Mutating a minibinder against TOM20

The target is the mitochondrial import receptor subunit TOM20 from Linum tenue.

Target sequence: MEFSEEDFTRLLVMEQARKTAEANYAKNPLDADNLTKWGGALLQLCQLERGPEAMSRMINEAVSKFEEALDINPSKHEALWGMGNAETNLAFLIPDPDQAEEHFLAAAQLYQRALDEAPNNLIYRQSLMEVSKVCFTHLFGSWRCPDIARYPFYM

Starting binder sequence: MLEKMIRSGLSDAEKVRRLEKYLDELAEEALATLAIGGPDAAEIVEAIQREYIETFNYVAELRRR

Predicted complex (target, then binder):
Amino acid sequence: MEFSEEDFTRLLVMEQARKTAEANYAKNPLDADNLTKWGGALLQLCQLERGPEAMSRMINEAVSKFEEALDINPSKHEALWGMGNAETNLAFLIPDPDQAEEHFLAAAQLYQRALDEAPNNLIYRQSLMEVSKVCFTHLFGSWRCPDIARYPFYM
Amino acid sequence: MLEKMIRSGLSDAEKVRRLEKYLDELAEEALATLAIGGPDAAEIVEAIQREYIETFNYVAELRRR
């Protein structure tokens, strides 16, 4: 659980991505690609936050950016996938199993929507498979927290 | 600042609060240094990195208490 030099490099890269997305938004607030990248940067940065309240706030900010991207382009499968990742991250922060399950089920629906828009995307298929496996394990009482870092940041 | 906080009589919660703000400041300083550039930028960022990692790990230890 120690913060590494690699983590610091990732922090700086993602903070720069956030700043770039903010600057681009000021110039063109209707750029769905930019909003999607912004949400993705926030999700990466949330993994480097130092407490569940700060993590939750950043995840919800990411959801807001993805939702705005989907308002502009409802078929933006990268934003659908990003929202699925956000729901998965929220689920891991929630100690109540029933509330966590709601977020895992929401994530599965979002991954399926992303896959429907991009059927050949292996990452979306793997994301759906992994979250479905977590839901199955949860129902049978063998809950294990998946390593969210396995899912690549979509930029 | 980390050495000063370690030796202080402040509560763990107050140390965490102040050191988390310090971590944010260190990250901003590193980004600003990279944006300016110059012959010493890499050395300065490396020093910030060391302080950040040490501070982060200390905060994580305080939170585990």
């Amino acid at each position: 659980m120690e913060f590494s030099e690699e983590d610091f490099t990732r922090l700086l890269v993602m903070e720069q991505a956030r700043k770039t997305a903010e600057a681009n938004y000021a110039k063109n607030p209707l750029d769905a690609d930019n909003l999607t990248k912004w949400g993705g940067a926030l999700l990466q940065l949330c993994q480097l936050e130092r407490g569940p309240e700060a993590m939750s706030r950043m995840i919800n900010e990411a959801v807001s950016k993805f939702e705005e991207a989907l308002d502009i382009n409802p078929s933006k499968h990268e934003a659908l996938w990003g929202m699925g990742n956000a729901e998965t991250n929220l689920a891991f922060l929630i100690p109540d199993p029933d509330q966590a399950e709601e977020h895992f089920l929401a994530a599965a629906q979002l991954y399926q929507r992303a896959l429907d828009e991009a059927p050949n995307n292996l990452i979306y298929r793997q994301s759906l498979m992994e979250v479905s496996k977590v839901c199955f394990t949860h129902l049978f009482g063998s809950w294990r927290c998946p390593d969210i870092a396995r899912y690549p940041f979509y930029m | 600042m980390l050495e000063k906080m370690i030796r202080s009589g402040l509560s763990d919660a107050e140390k965490v609060r102040r050191l988390e703000k310090y971590l944010d400041e260190l990250a901003e300083e590193a980004l600003a240094t990279l944006a300016i550039g110059g012959p010493d930028a890499a050395e300065i960022v490396e020093a910030i990195q060391r302080e950040y990692i040490e501070t982060f790990n200390y905060v994580a230890e305080l939170r585990r208490r």

All structures and binding outcomes here are computed predictions, not measurements.

1. Q: True or false: L31A strengthens predicted binding over the starting binder, our first reference. A: False; it gets much weaker. Leu31, in binder helix 2, packs against target Leu12 and Lys19, whereas the alanine variant finds no reliable pose. The shorter side chain probably leaves that surface uncovered.

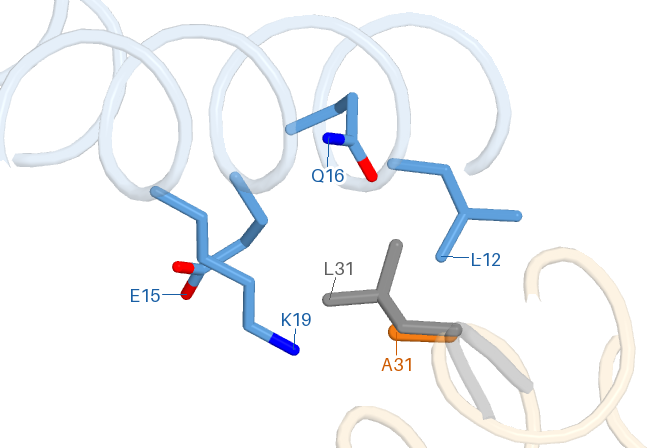
L31A near target Leu12, Glu15, Gln16 and Lys19, with the old side chain gray, the new one orange and target residues blue. The close-ups each come from a single predicted structure, whose polar contacts are dashed; some don't hold up in repeat predictions, and the text doesn't count them.

2. Q: Is predicted binding gained or reduced with Q49M and F56Y, both in helix 3? A: Gained, and this variant becomes the reference. Met49 keeps the glutamine's contacts with target Glu5 and Phe8, offering the ring a less polar partner. Tyr56 still meets target Phe3 and Arg50, and adds packing on Leu48 and hydrogen bonds to the Leu48 and Glu49 backbone. Either mutation could account for the gain.

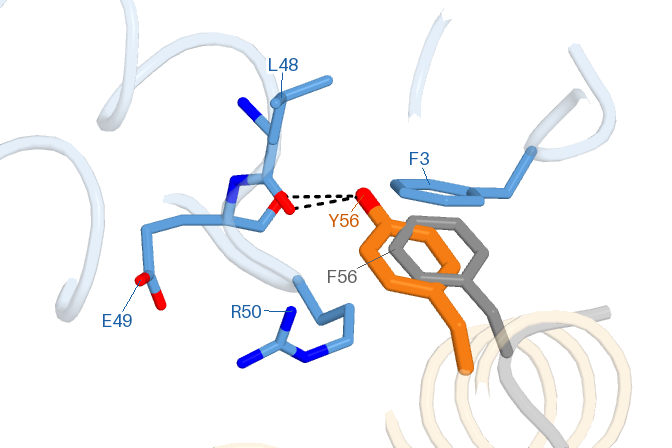
F56Y beside target Phe3, Leu48, Glu49 and Arg50.

3. Q: Is the E20L variant predicted to bind worse than the reference? A: Yes, far worse. Glu20, in binder helix 2, forms a salt bridge with target Arg50, while leucine makes no lasting contact. The bridge from binder Glu28 to target Lys19 also disappears. Pairing with Arg50 seems to outweigh any repulsion from nearby target Glu49.

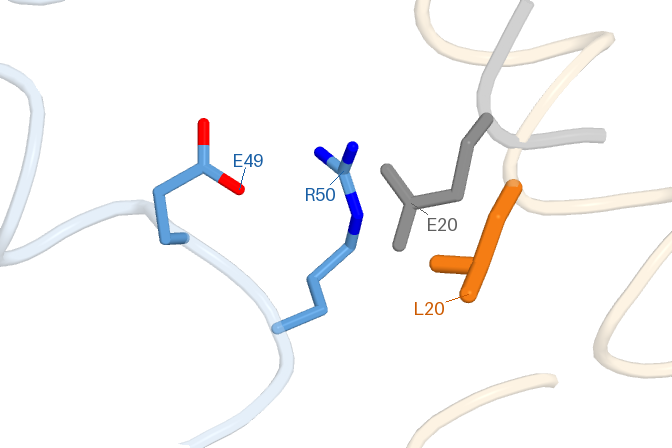
E20L beside target Glu49 and Arg50.

4. Q: True or false: L31I with R63I improves predicted binding. A: False; it falls sharply, with no dependable pose. Isoleucine branches closer to the backbone than leucine and may fit target Leu12 and Lys19 poorly. In helix 3, Ile63 cannot supply the arginine's hydrogen bond to the target Arg50 backbone. The two effects cannot be separated.

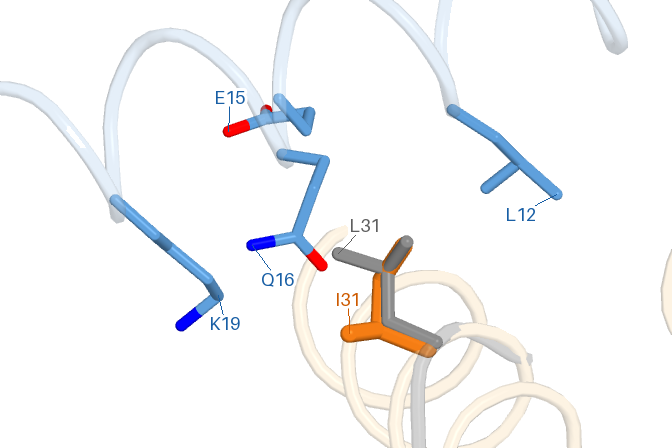
L31I laid onto the earlier pose, near target Leu12, Glu15, Gln16 and Lys19.

5. Q: Is modelled binding gained or reduced with L34Q and M49Y? A: Greatly reduced, and the binder's placement becomes uncertain. Binder Leu34 only grazes target Leu12, while Met49 rests on target Glu5 and Phe8. A rigid ring may not fit where flexible methionine does, though the polar Gln34 could contribute.

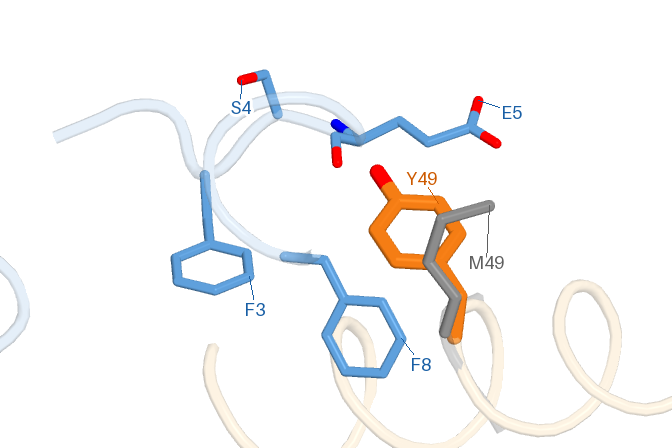
M49Y near target Phe3, Ser4, Glu5 and Phe8.

6. Q: Is the variant with K4R and E20D expected to bind worse than the reference? A: No, it is better, and both mutations carry forward. Position 4, in helix 1, has no steady target contact before or after. Asp20 keeps the salt bridge to target Arg50, packs against it and avoids the close approach to target Glu49, while binder Asp24 also pairs with Arg50. The shorter acid is a plausible cause, but is not tested alone.

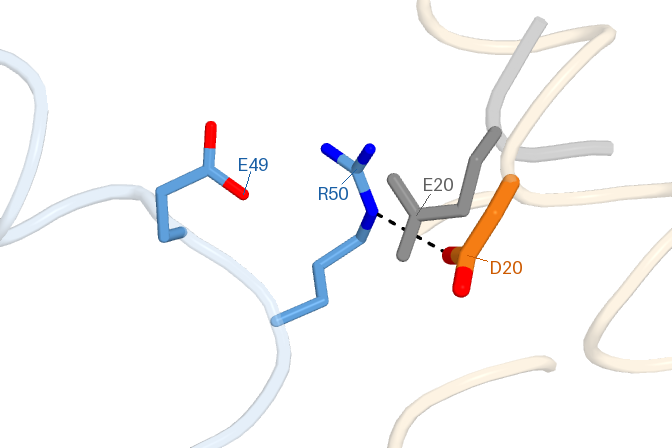
E20D beside target Glu49 and Arg50.

7. Q: True or false: D20Q with Y56N strengthens predicted binding. A: False; it weakens greatly, leaving no credible pose. Gln20 lacks the charge that pairs with target Arg50, and Asn56 lacks the ring that lies against target Phe3 and Arg50. Either loss could matter.

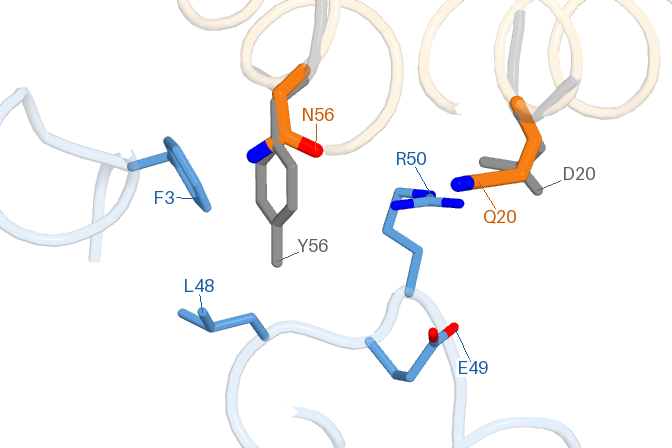
Y56N and D20Q laid onto the earlier pose, near target Phe3, Leu48, Glu49 and Arg50.

8. Q: Is predicted binding gained or reduced with D20E and Y56H? A: Reduced. Glu20 preserves the packing and salt bridge with target Arg50. His56 keeps target Phe3 but loses Arg50 and the hydrogen bond to the Leu48 backbone. This points toward histidine's shorter reach, although the return to glutamate may also cost something.

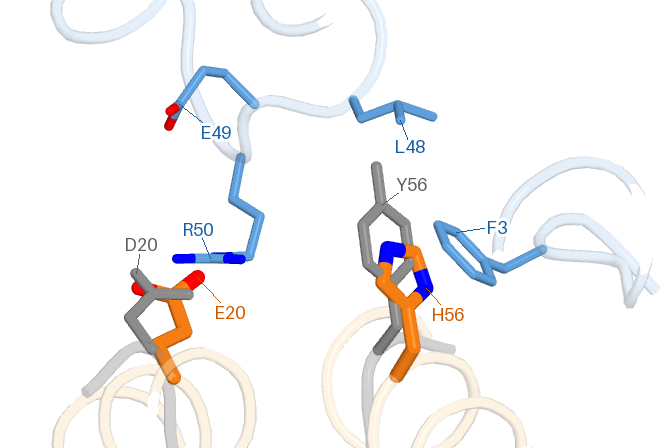
Y56H and D20E near target Phe3, Leu48, Glu49 and Arg50.

9. Q: Is the variant with V45I and N57Y modelled as a worse binder than the reference? A: Yes, much worse. In helix 3, Val45 brushes target Phe8 and Leu12, while Asn57 meets target Glu2 and hydrogen-bonds to the Phe3 backbone. The variant docks differently, with Ile45 on target Met129 and Tyr57 just reaching Leu105, Ala106 and Gln109. Losing the backbone bond may help dislodge it.

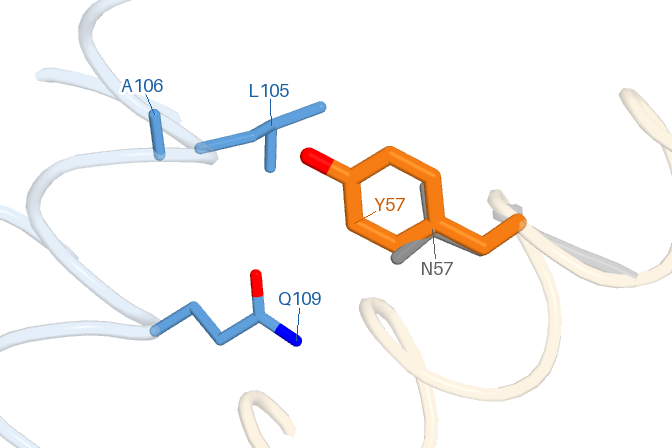
N57Y near target Leu105, Ala106 and Gln109, with the old binder laid onto the new pose.

10. Q: True or false: Y52L with N57F improves computed binding. A: False; it drops steeply. Tyr52, in binder helix 3, covers target Phe3, Phe8 and Leu11 and hydrogen-bonds to Arg50. The pose shifts, putting Leu52 on target Phe136 and Phe140, and Phe57 on Leu105 and Gln109. Neither new side chain can hydrogen-bond, which may explain why the original site is abandoned.

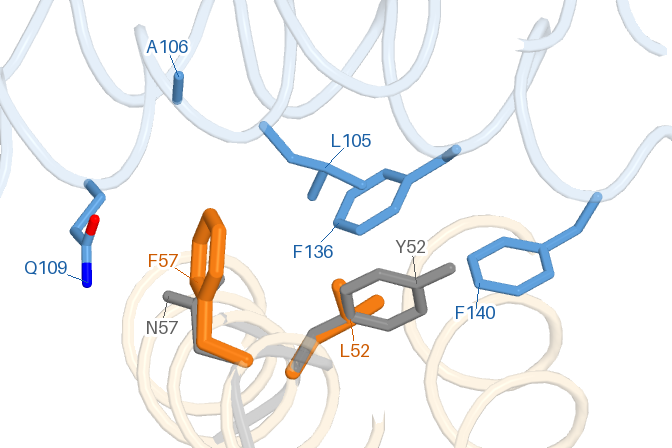
Y52L and N57F near target Leu105, Gln109, Phe136 and Phe140, with the old binder laid onto the new pose.

11. Q: Is predicted binding gained or reduced with L10D? A: Neither; it is essentially unchanged, and the reference keeps Leu10. Neither side chain at this binder loop position holds a contact with the target, which likely explains why the added charge matters so little.

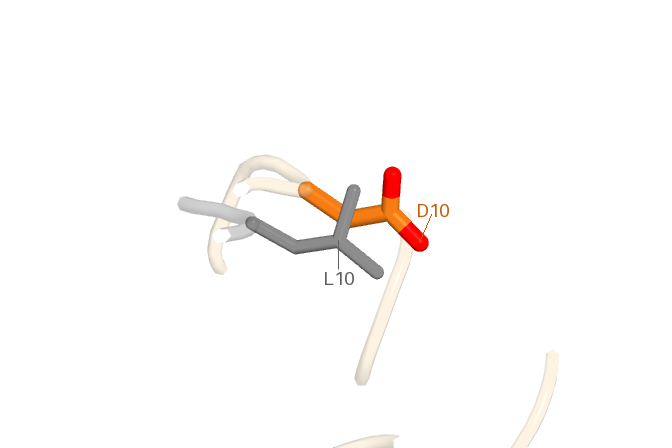
L10D, with no target residue close enough to be drawn.

12. Q: Is the M49W variant predicted to bind worse than the reference? A: Yes, far worse, with no trustworthy pose. Methionine fits against target Glu5 and Phe8, as glutamine does in the starting binder. Tryptophan is probably too bulky, which would also fit the tyrosine result in step 5.

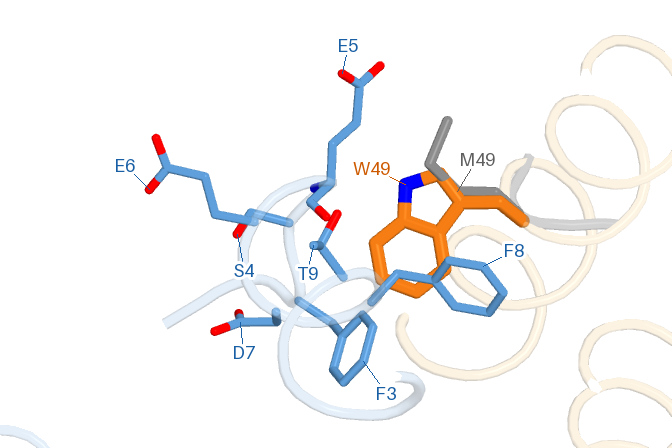
M49W laid onto the earlier pose, near target Phe3, Ser4, Glu5 and Phe8.

13. Q: True or false: I53A strengthens modelled binding. A: False; it gets much weaker, and no clear pose emerges. Ile53, in binder helix 3, lies against target Phe3, Ser4 and Glu5. Alanine suits a helix but presumably leaves a gap against this stretch.

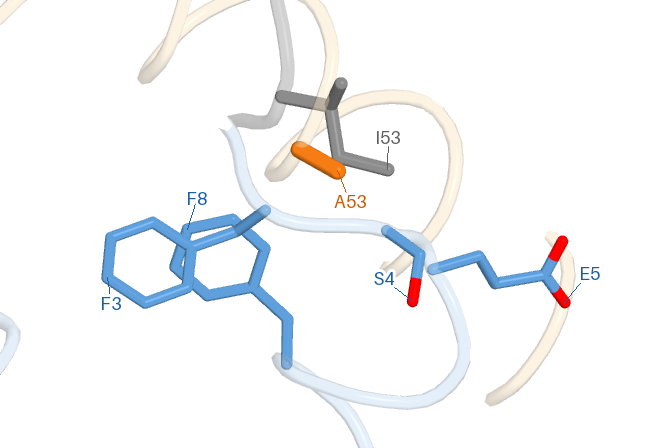
I53A near target Phe3, Ser4, Glu5 and Phe8.

14. Q: Is predicted binding gained or reduced with Y52E and Y56L? A: Heavily reduced, with no reliable placement. Both binder tyrosines pack on target Phe3. Glu52 would bring a charge to the nonpolar patch of target Phe3, Phe8 and Leu11, and Leu56 cannot hydrogen-bond to the target Leu48 backbone. Their separate costs are unknown.

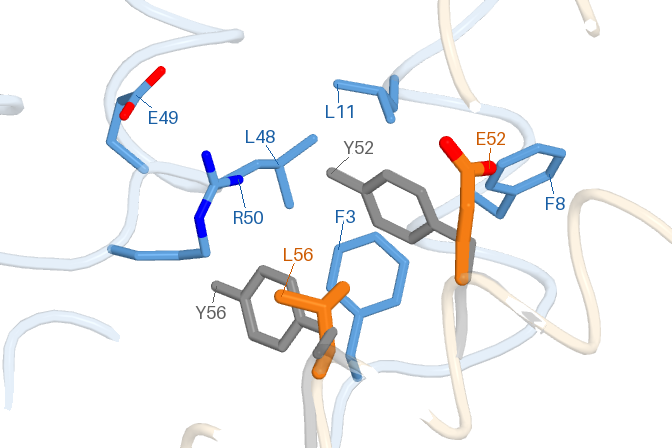
Y56L and Y52E laid onto the earlier pose, near target Phe3, Phe8, Leu11, Leu48 and Arg50.

15. Q: Is the variant with V45W and Y52L expected to bind worse than the reference? A: Yes, much worse, and its pose is uncertain. Trp45 may crowd target Phe8 and Leu12, which valine only skims, while Leu52 gives up the ring and hydroxyl. Every replacement of binder Tyr52 so far accompanies a large drop, though always alongside another mutation.

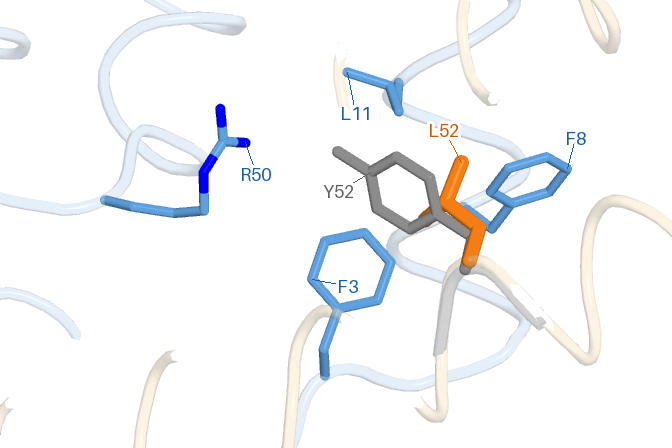
Y52L laid onto the earlier pose, near target Phe3, Phe8, Leu11 and Arg50.

16. Q: True or false: L31R improves predicted binding. A: False; it declines sharply. Arg31 loses the leucine's packing on target Leu12 and Lys19 and puts a positive charge near that lysine. Binder Ala30 picks up target Phe8, apparently too little to compensate. Together with step 1, this suggests a need for nonpolar bulk here.

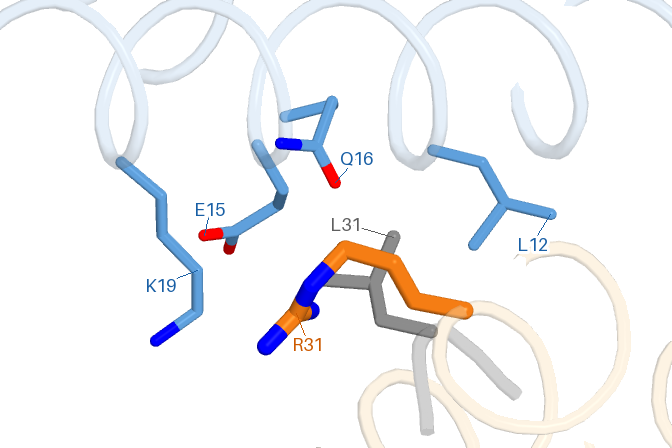
L31R near target Leu12, Glu15, Gln16 and Lys19.

17. Q: Is computed binding gained or reduced with I53Y and N57K? A: Greatly reduced, with no convincing pose. Tyr53 may be too large for the space beside target Phe3, Ser4 and Glu5. Lys57 could in principle pair with target Glu2, but it replaces the amide that bonds to the Phe3 backbone. Either mutation may be responsible.

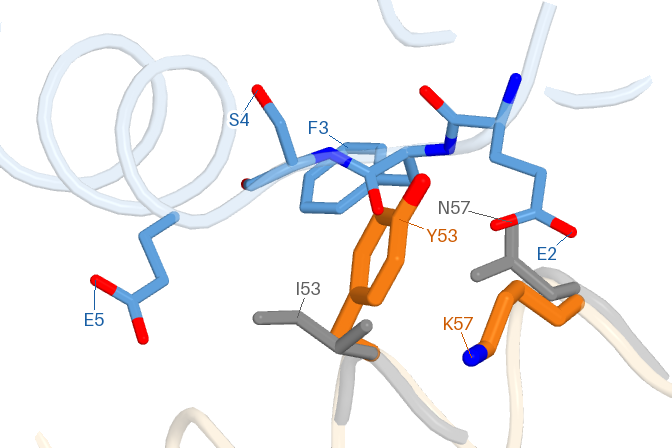
I53Y and N57K laid onto the earlier pose, near target Glu2, Phe3, Ser4 and Glu5.

18. Q: Is the A60M variant predicted to bind worse than the reference? A: No, it is better, and it becomes the reference. Ala60, in binder helix 3, makes no steady target contact, but methionine reaches target Arg50, probably lying along its hydrocarbon stem. Binder Val59 also packs on Arg50 and Tyr56 regains target Leu48, while binder Asp20 gives up its packing but keeps its salt bridge.

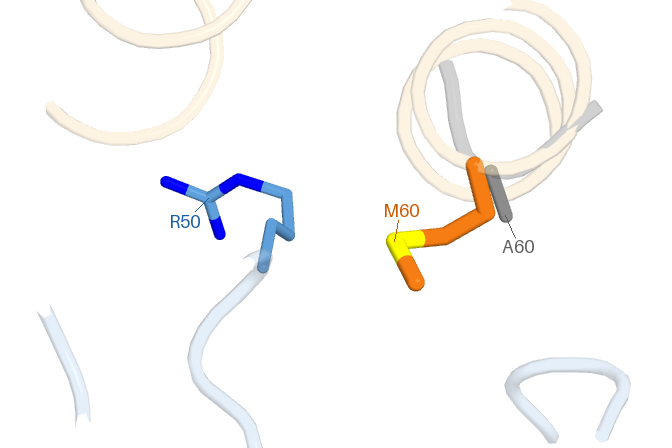
A60M beside target Arg50.

19. Q: True or false: N57H with R63Q strengthens predicted binding. A: False; it gets far weaker, with no dependable pose. Binder Asn57 and Arg63 hydrogen-bond to the backbone of target Phe3 and Arg50, respectively. Both replacements are polar but may lack the right shape or reach, and their effects are not separated.

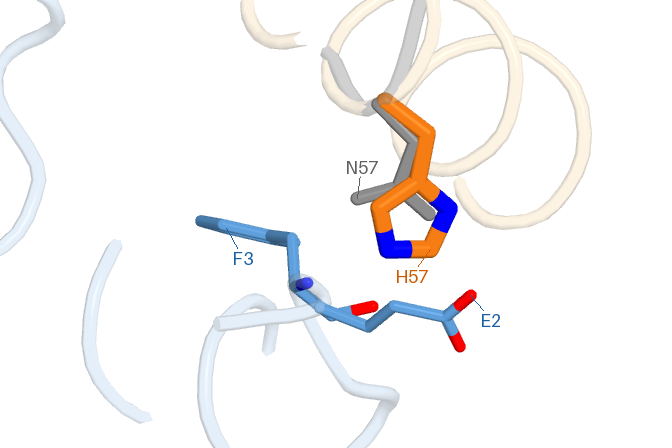
N57H laid onto the earlier pose, near target Glu2 and Phe3.

The best design is the step 18 variant, carrying K4R, E20D, Q49M, F56Y and A60M. It is predicted to bind far better than the starting binder, with a confidently modelled interface.

Final binder sequence: MLERMIRSGLSDAEKVRRLDKYLDELAEEALATLAIGGPDAAEIVEAIMREYIETYNYVMELRRR

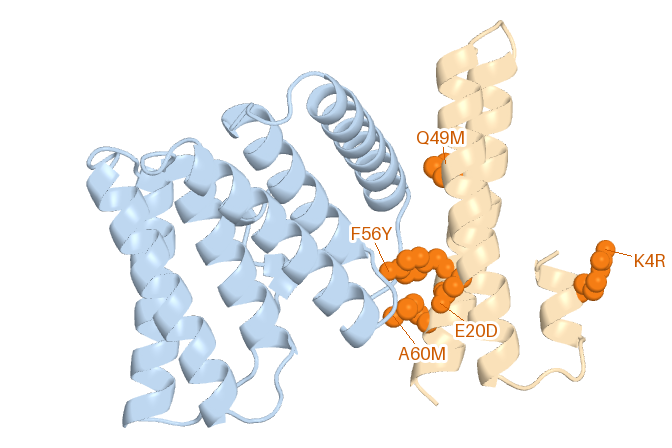
The final complex, with the target pale blue, the binder pale orange and side chains that differ from the start as orange spheres.

What does this target want from a binder? The predictions favor nonpolar cover for target Phe3, Phe8, Leu11 and Leu12, supplied by binder Leu31, flexible Met49, aromatic Tyr52 and Ile53. Around target Arg50, they favor an acid at binder position 20 and packing from Leu23, Tyr56, Val59 and Met60. Binder Tyr56, Asn57 and Arg63 add hydrogen bonds to the target's loop backbone, and Glu28 pairs with target Lys19.

Single mutations argue against shrinking binder Leu31 or Ile53, placing a positive charge at 31, putting leucine in place of the acid at 20, or putting tryptophan at 49. Paired mutations suggest, less directly, that the best design's Tyr52, Tyr56, Asn57 and Arg63 are also worth keeping.